User: What surface does this antibody Fv cover on the Peptidase S24/S26A/S26B/S26C domain-containing protein from Nitrospirota?

Target: MLLRTPPIKPERLGKANYFALRVRGDSMIGAGINEDDHVIVQQQETARNGDIVVALLGDETTVKFLRISGKELFLEAANPAYPPIPFTAKAHEPKILGRVVGLYRSIP

Starting Fv: VH: EVKLVESGGDLVKPGGSLKLSCAASGFTFSSYYMSWVRQTPDKRLEWVATINPSGGNTYYPDSVKGRFTISRDNAKNTLYLQMSSLKSEDTAMYYCARLLKSTIHAMDYWGQGTTVTVSS VL: DIELTQSPSSLTVTAGEKVTMSCKSSQSLLHKYYDGGYLTWYQQKPGQPPKLLIYWTDRRYSGVPDRFTGSGSGRDFTLTISSVQAEDLAVYYCQNALKLPWTFGAGTKLELK

Structure prediction before any mutation:
């Protein structure tokens, strides 16, 4: 799943920076995040097990669960059609861009 | 301590319907993806259905899509499989399986199974 | 759909011997962002449901003995039991864990004596 050019710039709210991204694709439908939803992201470089994060994978951004299991760190979709992505994948090591803290959805 | 107990398997005629249940205990049922997997008489395994923790998303192979419905009742810790338009090739032992928390592509606990026989 | 071909269909060995069995995929089980392979192995003892052994080609599930080793990449995968024990009598199944529908091999039956 790809998050393409966001229409929304980061904004400061309290002591944290936030930005929004429009969701492309269905990898997080099991978490209630649908295509064309906007996720509200608190900009940060770390997260905890079970957080929903925005991560950079090569030249793409993606929304996934961050999973920590034993010594393994990986990104997991909320959709079994998408396989998990370990942080030890040498070619495309993920980088956390922030933690999803909110969601809004336009109602047509 | 994790337990999955299937029930509801029976002998049914082609075209008939049957509802399977799986009682779950020993873990936080509402936090896990759950699946049904069947084992045919020749011992082959076939994935049948998967449902997410909330019950809002379901997944099926083409062989059962439109005929089978997976559902769950998190208040009762119970997984269901509603089967309709049953065919002889649906004859199998049906297992309830829990998906591994760290990757939802592997099933770490399976029940004992319940047998469905579709025969004239 | 991804087809998995397991060979041999059965093996008979003596306890303490090394056993190797194969799972070949009709399509690569590699993904764009992970090059390890998405293959799962299960063990099914007589009269019991399957049990998870190995996921992501070579990751042992909790409680699985060290004698079980998974390896491979792309389309060719191997389960190895370094020193077979009596309790290893079972059918071993591989599963495609890359994409839906999840599919299984036909199994390799391990017999002792």
């Amino acid at each position: 799943m790809l998050l393409r050019t966001p229409p929304i710039k980061p904004e400061r709210l309290g002591k944290a920076n936030y930005f929004a991204l429009r969701v492309r694709g269905d990898s997080m439908i099991g978490a209630g995040i649908n295509e064309d939803d906007h996720v509200i992201v608190q900009q940060q470089e770390t997260a905890r097990n079970g957080d929903i994060v925005v991560a950079l994978l090569g030249d793409e951004t993606t929304v996934k669960f961050l999973r920590i299991s034993g010594k393994e760190l990986f990104l997991e979709a909320a959709n079994p059609a998408y396989p998990p992505i370990p942080f030890t994948a040498k070619a495309h090591e993920p980088k956390i861009l922030g933690r999803v803290v909110g969601l809004y959805r336009s109602i047509p | 301590e994790v337990k999955l107990v299937e029930s509801g398997g029976d002998l049914v005629k082609p075209g008939g319907s049957l509802k399977l249940s799986c009682a779950a205990s020993g873990f936080t049922f509402s936090s896990y993806y759950m699946s049904w997997v069947r084992q045919t008489p020749d011992k082959r395994l076939e994935w049948v259905a998967t449902i997410n923790p909330s019950g809002g998303n379901t997944y099926y192979p083409d062989s059962v899509k439109g005929r089978f419905t997976i559902s769950r009742d998190n208040a009762k810790n119970t997984l269901y499989l509603q089967m309709s338009s049953l065919k002889s090739e649906d004859t199998a032992m049906y297992y309830c399986a829990r998906l591994l928390k760290s990757t939802i592509h592997a099933m770490d606990y399976w029940g004992q199974g319940t047998t469905v026989t579709v025969s004239s | 759909d991804i087809e998995l071909t397991q060979s041999p269909s059965s093996l008979t060995v003596t306890a303490g011997e090394k056993v190797t069995m194969s799972c070949k995929s009709s399509q690569s089980l590699l993904h764009k962002y992970y090059d390890g392979g998405y293959l799962t192995w299960y063990q099914q003892k007589p009269g019991q449901p399957p049990k998870l052994l190995i996921y992501w080609t070579d990751r042992r599930y909790s409680g699985v003995p060290d004698r079980f080793t998974g390896s491979g990449s792309g389309r060719d995968f191997t389960l190895t039991i370094s020193s077979v024990q009596a309790e290893d009598l079972a059918v071993y199944y591989c599963q495609n864990a890359l994409k839906l529908p999840w599919t299984f091999g036909a199994g390799t039956k391990l017999e002792l004596k």

Model: It covers a proline-rich target loop, from Pro80 to Pro86, along with nearby Phe74, Glu60 and Glu72. All structures and binding effects here are computed predictions, not measurements. Numbering is sequential along each chain; binder residues are marked VH or VL, and the rest are the target's.

User: What comes of arginine in place of VH Lys101, tyrosine in place of VH Ile104, serine in place of VL Leu30 and leucine in place of VL Trp56?

Model: VH Ile104 starts against Pro80, and VL Trp56 against Phe74, Pro84 and Pro86; the others make no steady contact. The variant scores above the start and becomes the current lead. VL Leu56 keeps Phe74, VH Tyr104 grazes the target, VL Ser30 stays clear, and VH Arg101 nears the like-charged Arg67. These contacts don't explain the gain.

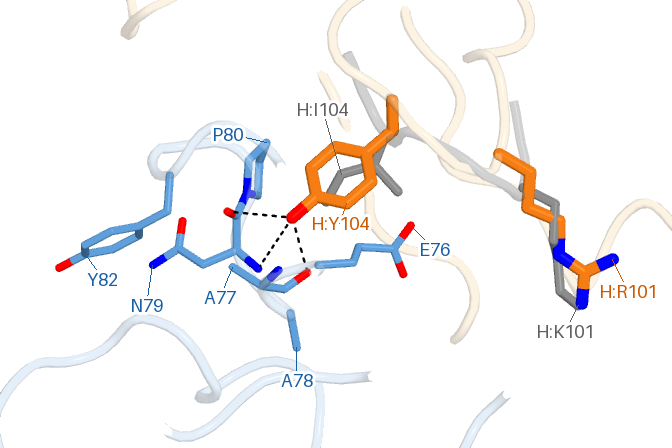
Tyrosine in place of VH Ile104 and arginine in place of VH Lys101 near Glu76 and Pro80, with old side chains gray, new ones orange and target residues blue. Throughout, dashed lines are the polar contacts of just the one model drawn; the text follows the consensus of the predictions, so the two can differ.

User: And asparagine in place of VH His105?

Model: The histidine hydrogen-bonds to the backbone of Pro80 and Tyr82 and lies against Pro80, Pro83 and Pro84. This variant scores level with the current lead, which stays. Asparagine only brushes Pro83 and Pro84, suggesting the ring is dispensable.

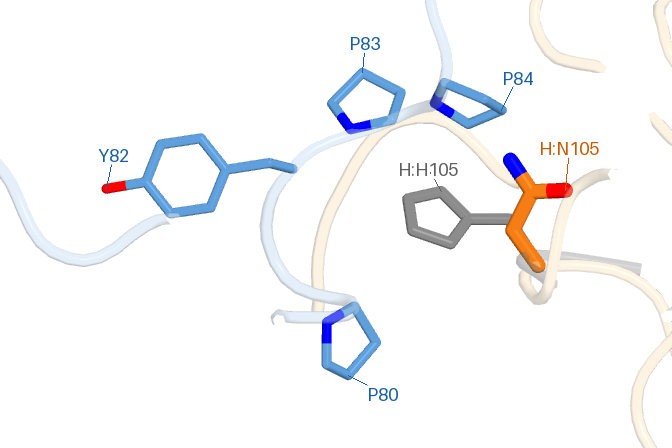
Asparagine in place of VH His105, beside Pro80, Tyr82, Pro83 and Pro84.

User: What about isoleucine in place of VL Leu100?

Model: The leucine rests on Pro80 and Ala81. Isoleucine scores below it. The new side chain just reaches Pro80, and VH His105 loses its Tyr82 bond. Branching near the backbone may fit this spot poorly.

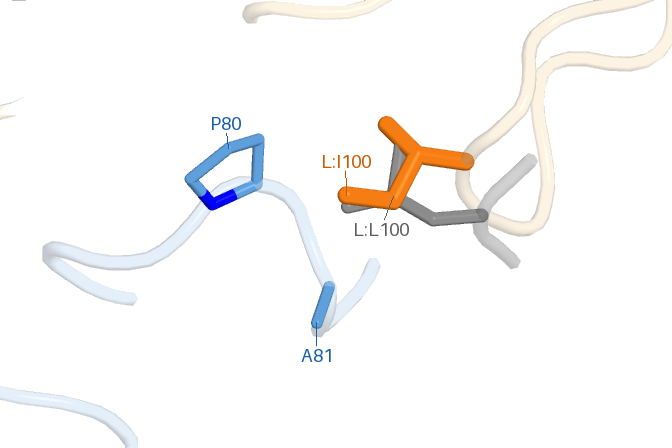
Isoleucine in place of VL Leu100, beside Pro80 and Ala81.

User: Tryptophan in place of VL Tyr33?

Model: The tyrosine touches Leu57, Glu60 and His92, hydrogen-bonding to Glu60. The result is about even, so the swap is not kept. Tryptophan trades His92 and that bond for Thr62 and Ile85, changes that may cancel.

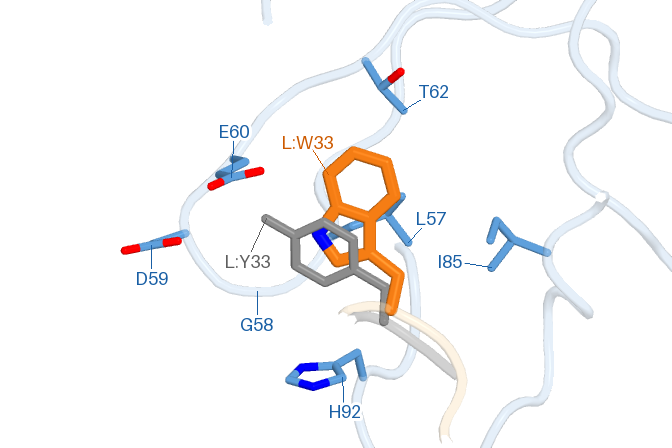
Tryptophan in place of VL Tyr33, among Leu57, Glu60, Thr62, Ile85 and His92.

User: How about glycine in place of VH Tyr33 with phenylalanine in place of VH Arg101?

Model: The tyrosine leans on Pro80, while the arginine sits near Arg67. The pair scores about the same as the current lead and is set aside. Phenylalanine meets Ser69 and Phe74, but glycine touches nothing and VH His105 loses its backbone bonds, so gains plausibly offset losses.

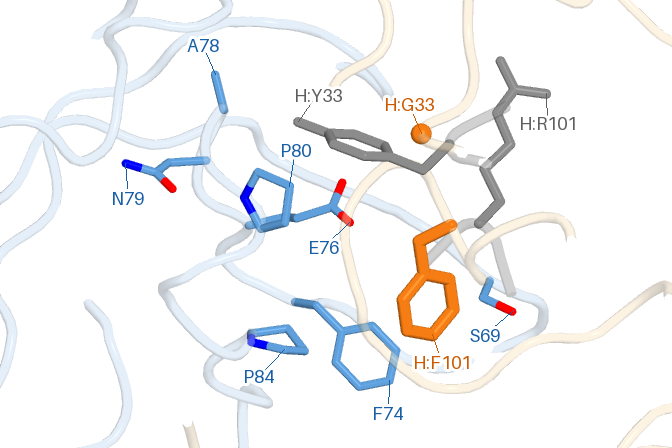
Phenylalanine in place of VH Arg101 and glycine in place of VH Tyr33, with Ser69, Phe74 and Pro80.

User: Phenylalanine in place of VH Asn57?

Model: The asparagine skims Ile29 and Gly30. The variant roughly ties, leaving the current lead unchanged. Phenylalanine settles against both residues, so covering this patch apparently adds little.

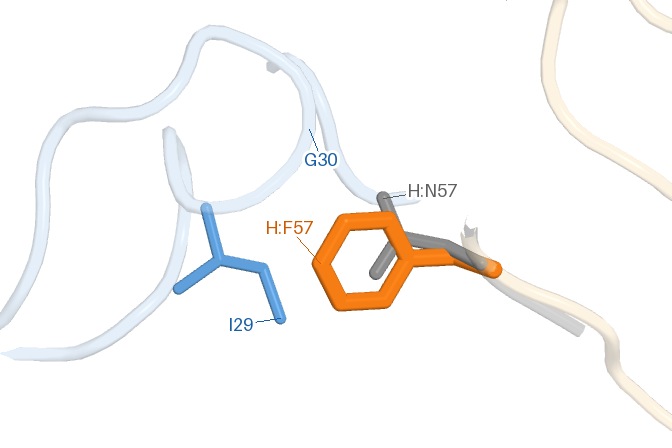
Phenylalanine in place of VH Asn57, beside Ile29 and Gly30.

User: What happens with isoleucine in place of VH Ser102 and arginine in place of VL Leu100?

Model: The serine lightly touches Arg67, Ser69, Glu76 and Pro84; the leucine covers Pro80 and Ala81. Together the swaps score below the current lead. Isoleucine fits against Arg67, Ser69 and Phe74, but arginine only grazes Ala81. A charge may suit that nonpolar spot badly, though neither swap is isolated.

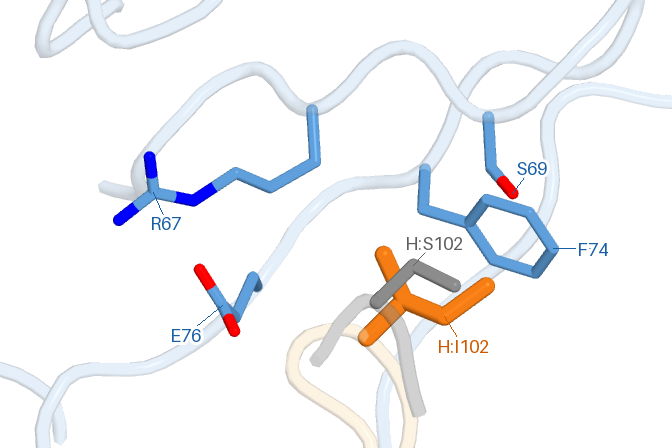
Isoleucine in place of VH Ser102, near Arg67, Ser69 and Phe74.

User: And threonine in place of VH Ser102, glycine in place of VH Thr103, tyrosine in place of VH His105 and serine in place of VL His31?

Model: VH Ser102 makes glancing contacts, VH Thr103 meets Phe74 and Pro84, VH His105 bonds to the loop backbone, and VL His31 touches Pro83 and Ile85. This combination scores below the current lead. Threonine reaches Phe74 and tyrosine keeps the Tyr82 bond, but glycine and serine give up close packing on the loop, which may be the cost.

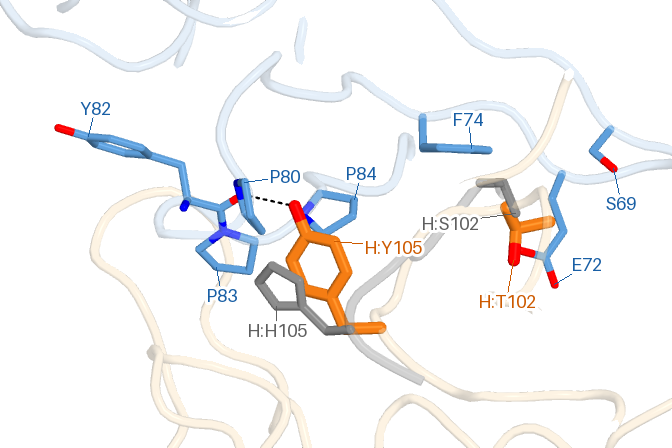
Tyrosine in place of VH His105 and threonine in place of VH Ser102, with Phe74, Tyr82 and Pro84.

User: What of valine in place of VH Tyr104, isoleucine in place of VL Tyr38, threonine in place of VL Leu56 and tyrosine in place of VL Leu100?

Model: VH Tyr104 skims Glu76, Ala77 and Pro80. VL Tyr38 lies on Pro83 and Pro84, bonding to the latter's backbone; VL Leu56 touches Phe74, and VL Leu100 touches Pro80 and Ala81. The variant scores far below the current lead. Its placement is too uncertain to read contacts, though isoleucine's side chain cannot supply that hydrogen bond.

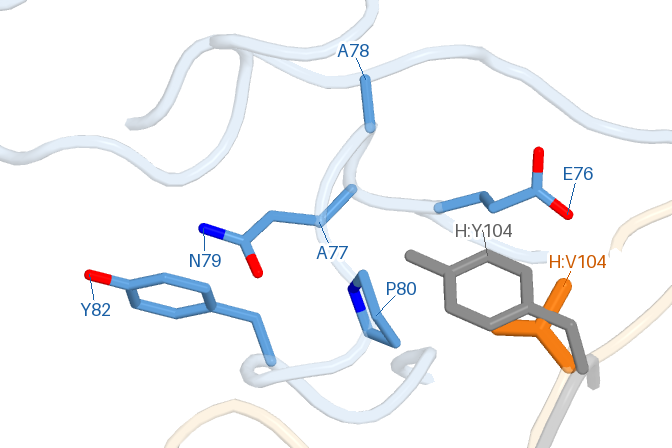
Valine in place of VH Tyr104, overlaid on the current lead's pose near Glu76, Ala77 and Pro80.

User: Glycine in place of VH Asn57, aspartate in place of both VH Tyr59 and VH Thr103, and tyrosine in place of VL Leu98?

Model: The asparagine brushes Ile29 and Gly30, the tyrosine meets Pro80, the threonine Phe74 and Pro84, and the leucine Pro83. The current lead scores far above this variant, for which no reliable binding arrangement emerges. Putting charges against nonpolar rings is one possible cause.

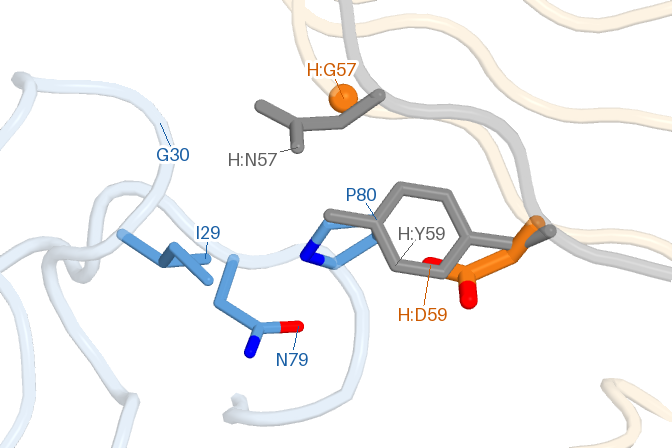
Aspartate in place of VH Tyr59 and glycine in place of VH Asn57, with Ile29, Gly30 and Pro80.

User: How about arginine in place of VH His105, leucine in place of VL Tyr33, phenylalanine in place of VL Tyr34 and glutamate in place of VL Trp102?

Model: In order, the old residues bond to the loop backbone, bond to Glu60, rest on Pro86 and rest on Pro80. This set scores far below the current lead. The predicted complex is unreliable, so blame is uncertain, but glutamate seems a poor substitute for an aromatic ring against proline.

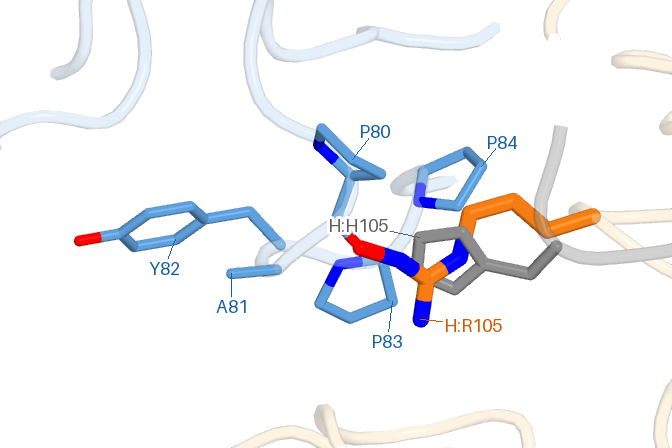
Arginine in place of VH His105, with Pro80, Tyr82 and Pro84.

User: Glutamine in place of VH Leu100 with asparagine in place of VH His105?

Model: The leucine has no steady contact, and the histidine bonds to the backbone of Pro80 and Tyr82. Scoring above the current lead, this variant takes over. Glutamine stays off the target and asparagine only brushes the loop, but VH Arg101 leaves Arg67, forming a salt bridge with Glu76 and a bond to Ala77's backbone. Since asparagine alone changes little, glutamine or the pairing probably helps reposition the arginine.

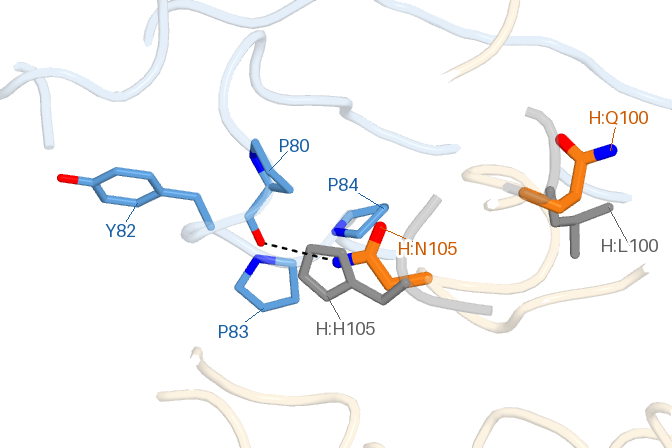
Asparagine in place of VH His105 and glutamine in place of VH Leu100, with Pro80, Pro83 and Pro84.

User: And valine in place of both VH Tyr59 and VL Tyr38?

Model: The first touches Pro80; the second touches Pro83 and bonds to Pro84's backbone. The double swap scores below the current lead. The valines still reach Pro80 and Pro83, but the bond disappears and VH Tyr104 loses Glu72 and Phe74. Either loss could matter.

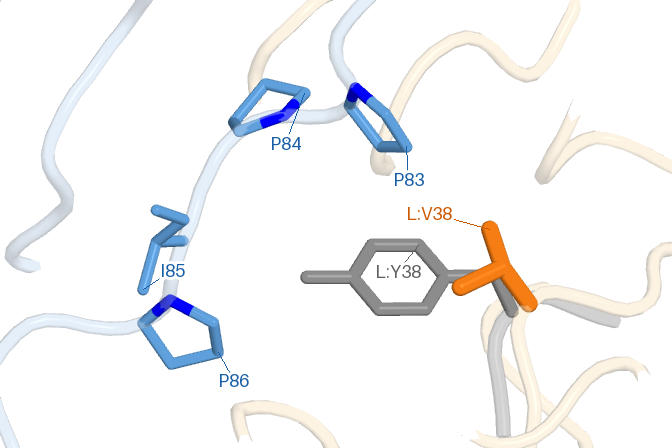
Valine in place of VL Tyr38, beside Pro83 and Pro84.

User: Tyrosine in place of VL Leu100, by itself?

Model: The leucine now rests only on Ala81. Tyrosine scores below it, despite reaching both Pro80 and Ala81. VL His31 loses Ile85, so the rigid ring may disturb the surrounding fit.

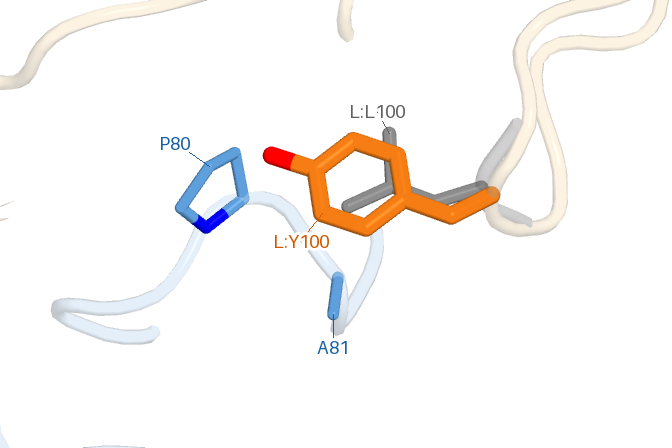
Tyrosine in place of VL Leu100, beside Pro80 and Ala81.

User: Methionine in place of VL Leu100?

Model: Again the leucine starts on Ala81. This variant scores above the current lead and replaces it. Methionine covers Pro80 and Ala81, and VH Arg101 gains Pro80. Tyrosine reaches the same residues, so the advantage likely lies in a slender, flexible, uncharged chain.

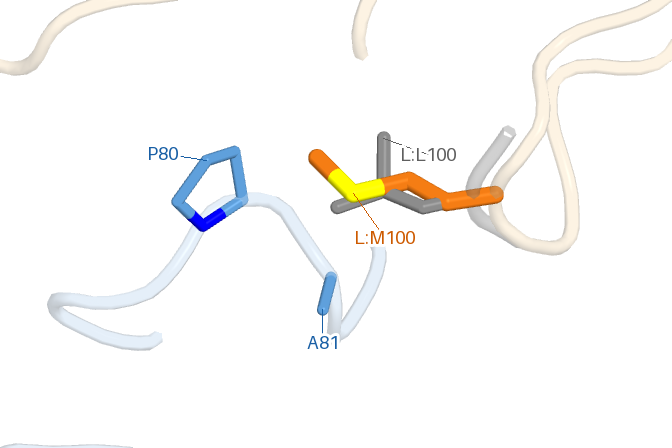
Methionine in place of VL Leu100, beside Pro80 and Ala81.

User: Which design is best overall?

Model: The one carrying VH Gln100, Arg101, Tyr104 and Asn105 with VL Ser30, Leu56 and Met100. It scores far above the start, with a confidently predicted interface.

Final Fv: VH: EVKLVESGGDLVKPGGSLKLSCAASGFTFSSYYMSWVRQTPDKRLEWVATINPSGGNTYYPDSVKGRFTISRDNAKNTLYLQMSSLKSEDTAMYYCARLQRSTYNAMDYWGQGTTVTVSS VL: DIELTQSPSSLTVTAGEKVTMSCKSSQSLSHKYYDGGYLTWYQQKPGQPPKLLIYLTDRRYSGVPDRFTGSGSGRDFTLTISSVQAEDLAVYYCQNALKMPWTFGAGTKLELK

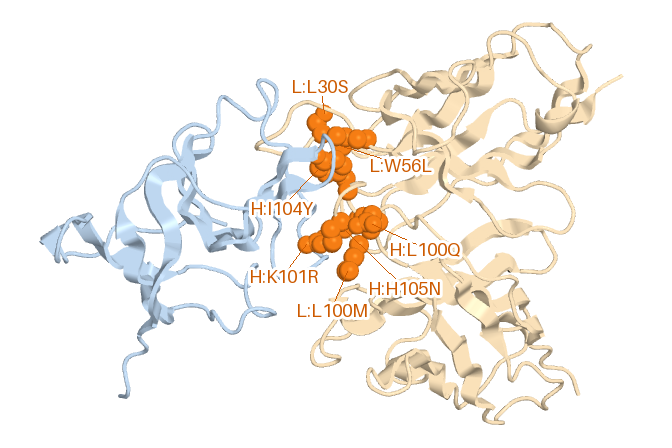
The final complex, target pale blue and binder pale orange, with changed side chains as orange spheres.

User: What does this target want from a binder?

Model: The predictions favor aromatic cover for the proline loop: VH Tyr33, VH Tyr59 and VL Trp102 on Pro80, VL Tyr38 on Pro83 with a bond to Pro84's backbone, and VH Tyr104 and VL Tyr34 on Pro86. Around it, positive side chains pair with glutamates: VH Arg101 with Glu76, VL Lys32 with Glu60 and VL Arg59 with Glu72.

At VL position 100 they favor methionine over leucine, and leucine over isoleucine or tyrosine. Larger rings at VH 57 or VL 33 bring no clear gain. They disfavor stripping several loop contacts at once or replacing nonpolar ones with charges, though that evidence comes from combined swaps.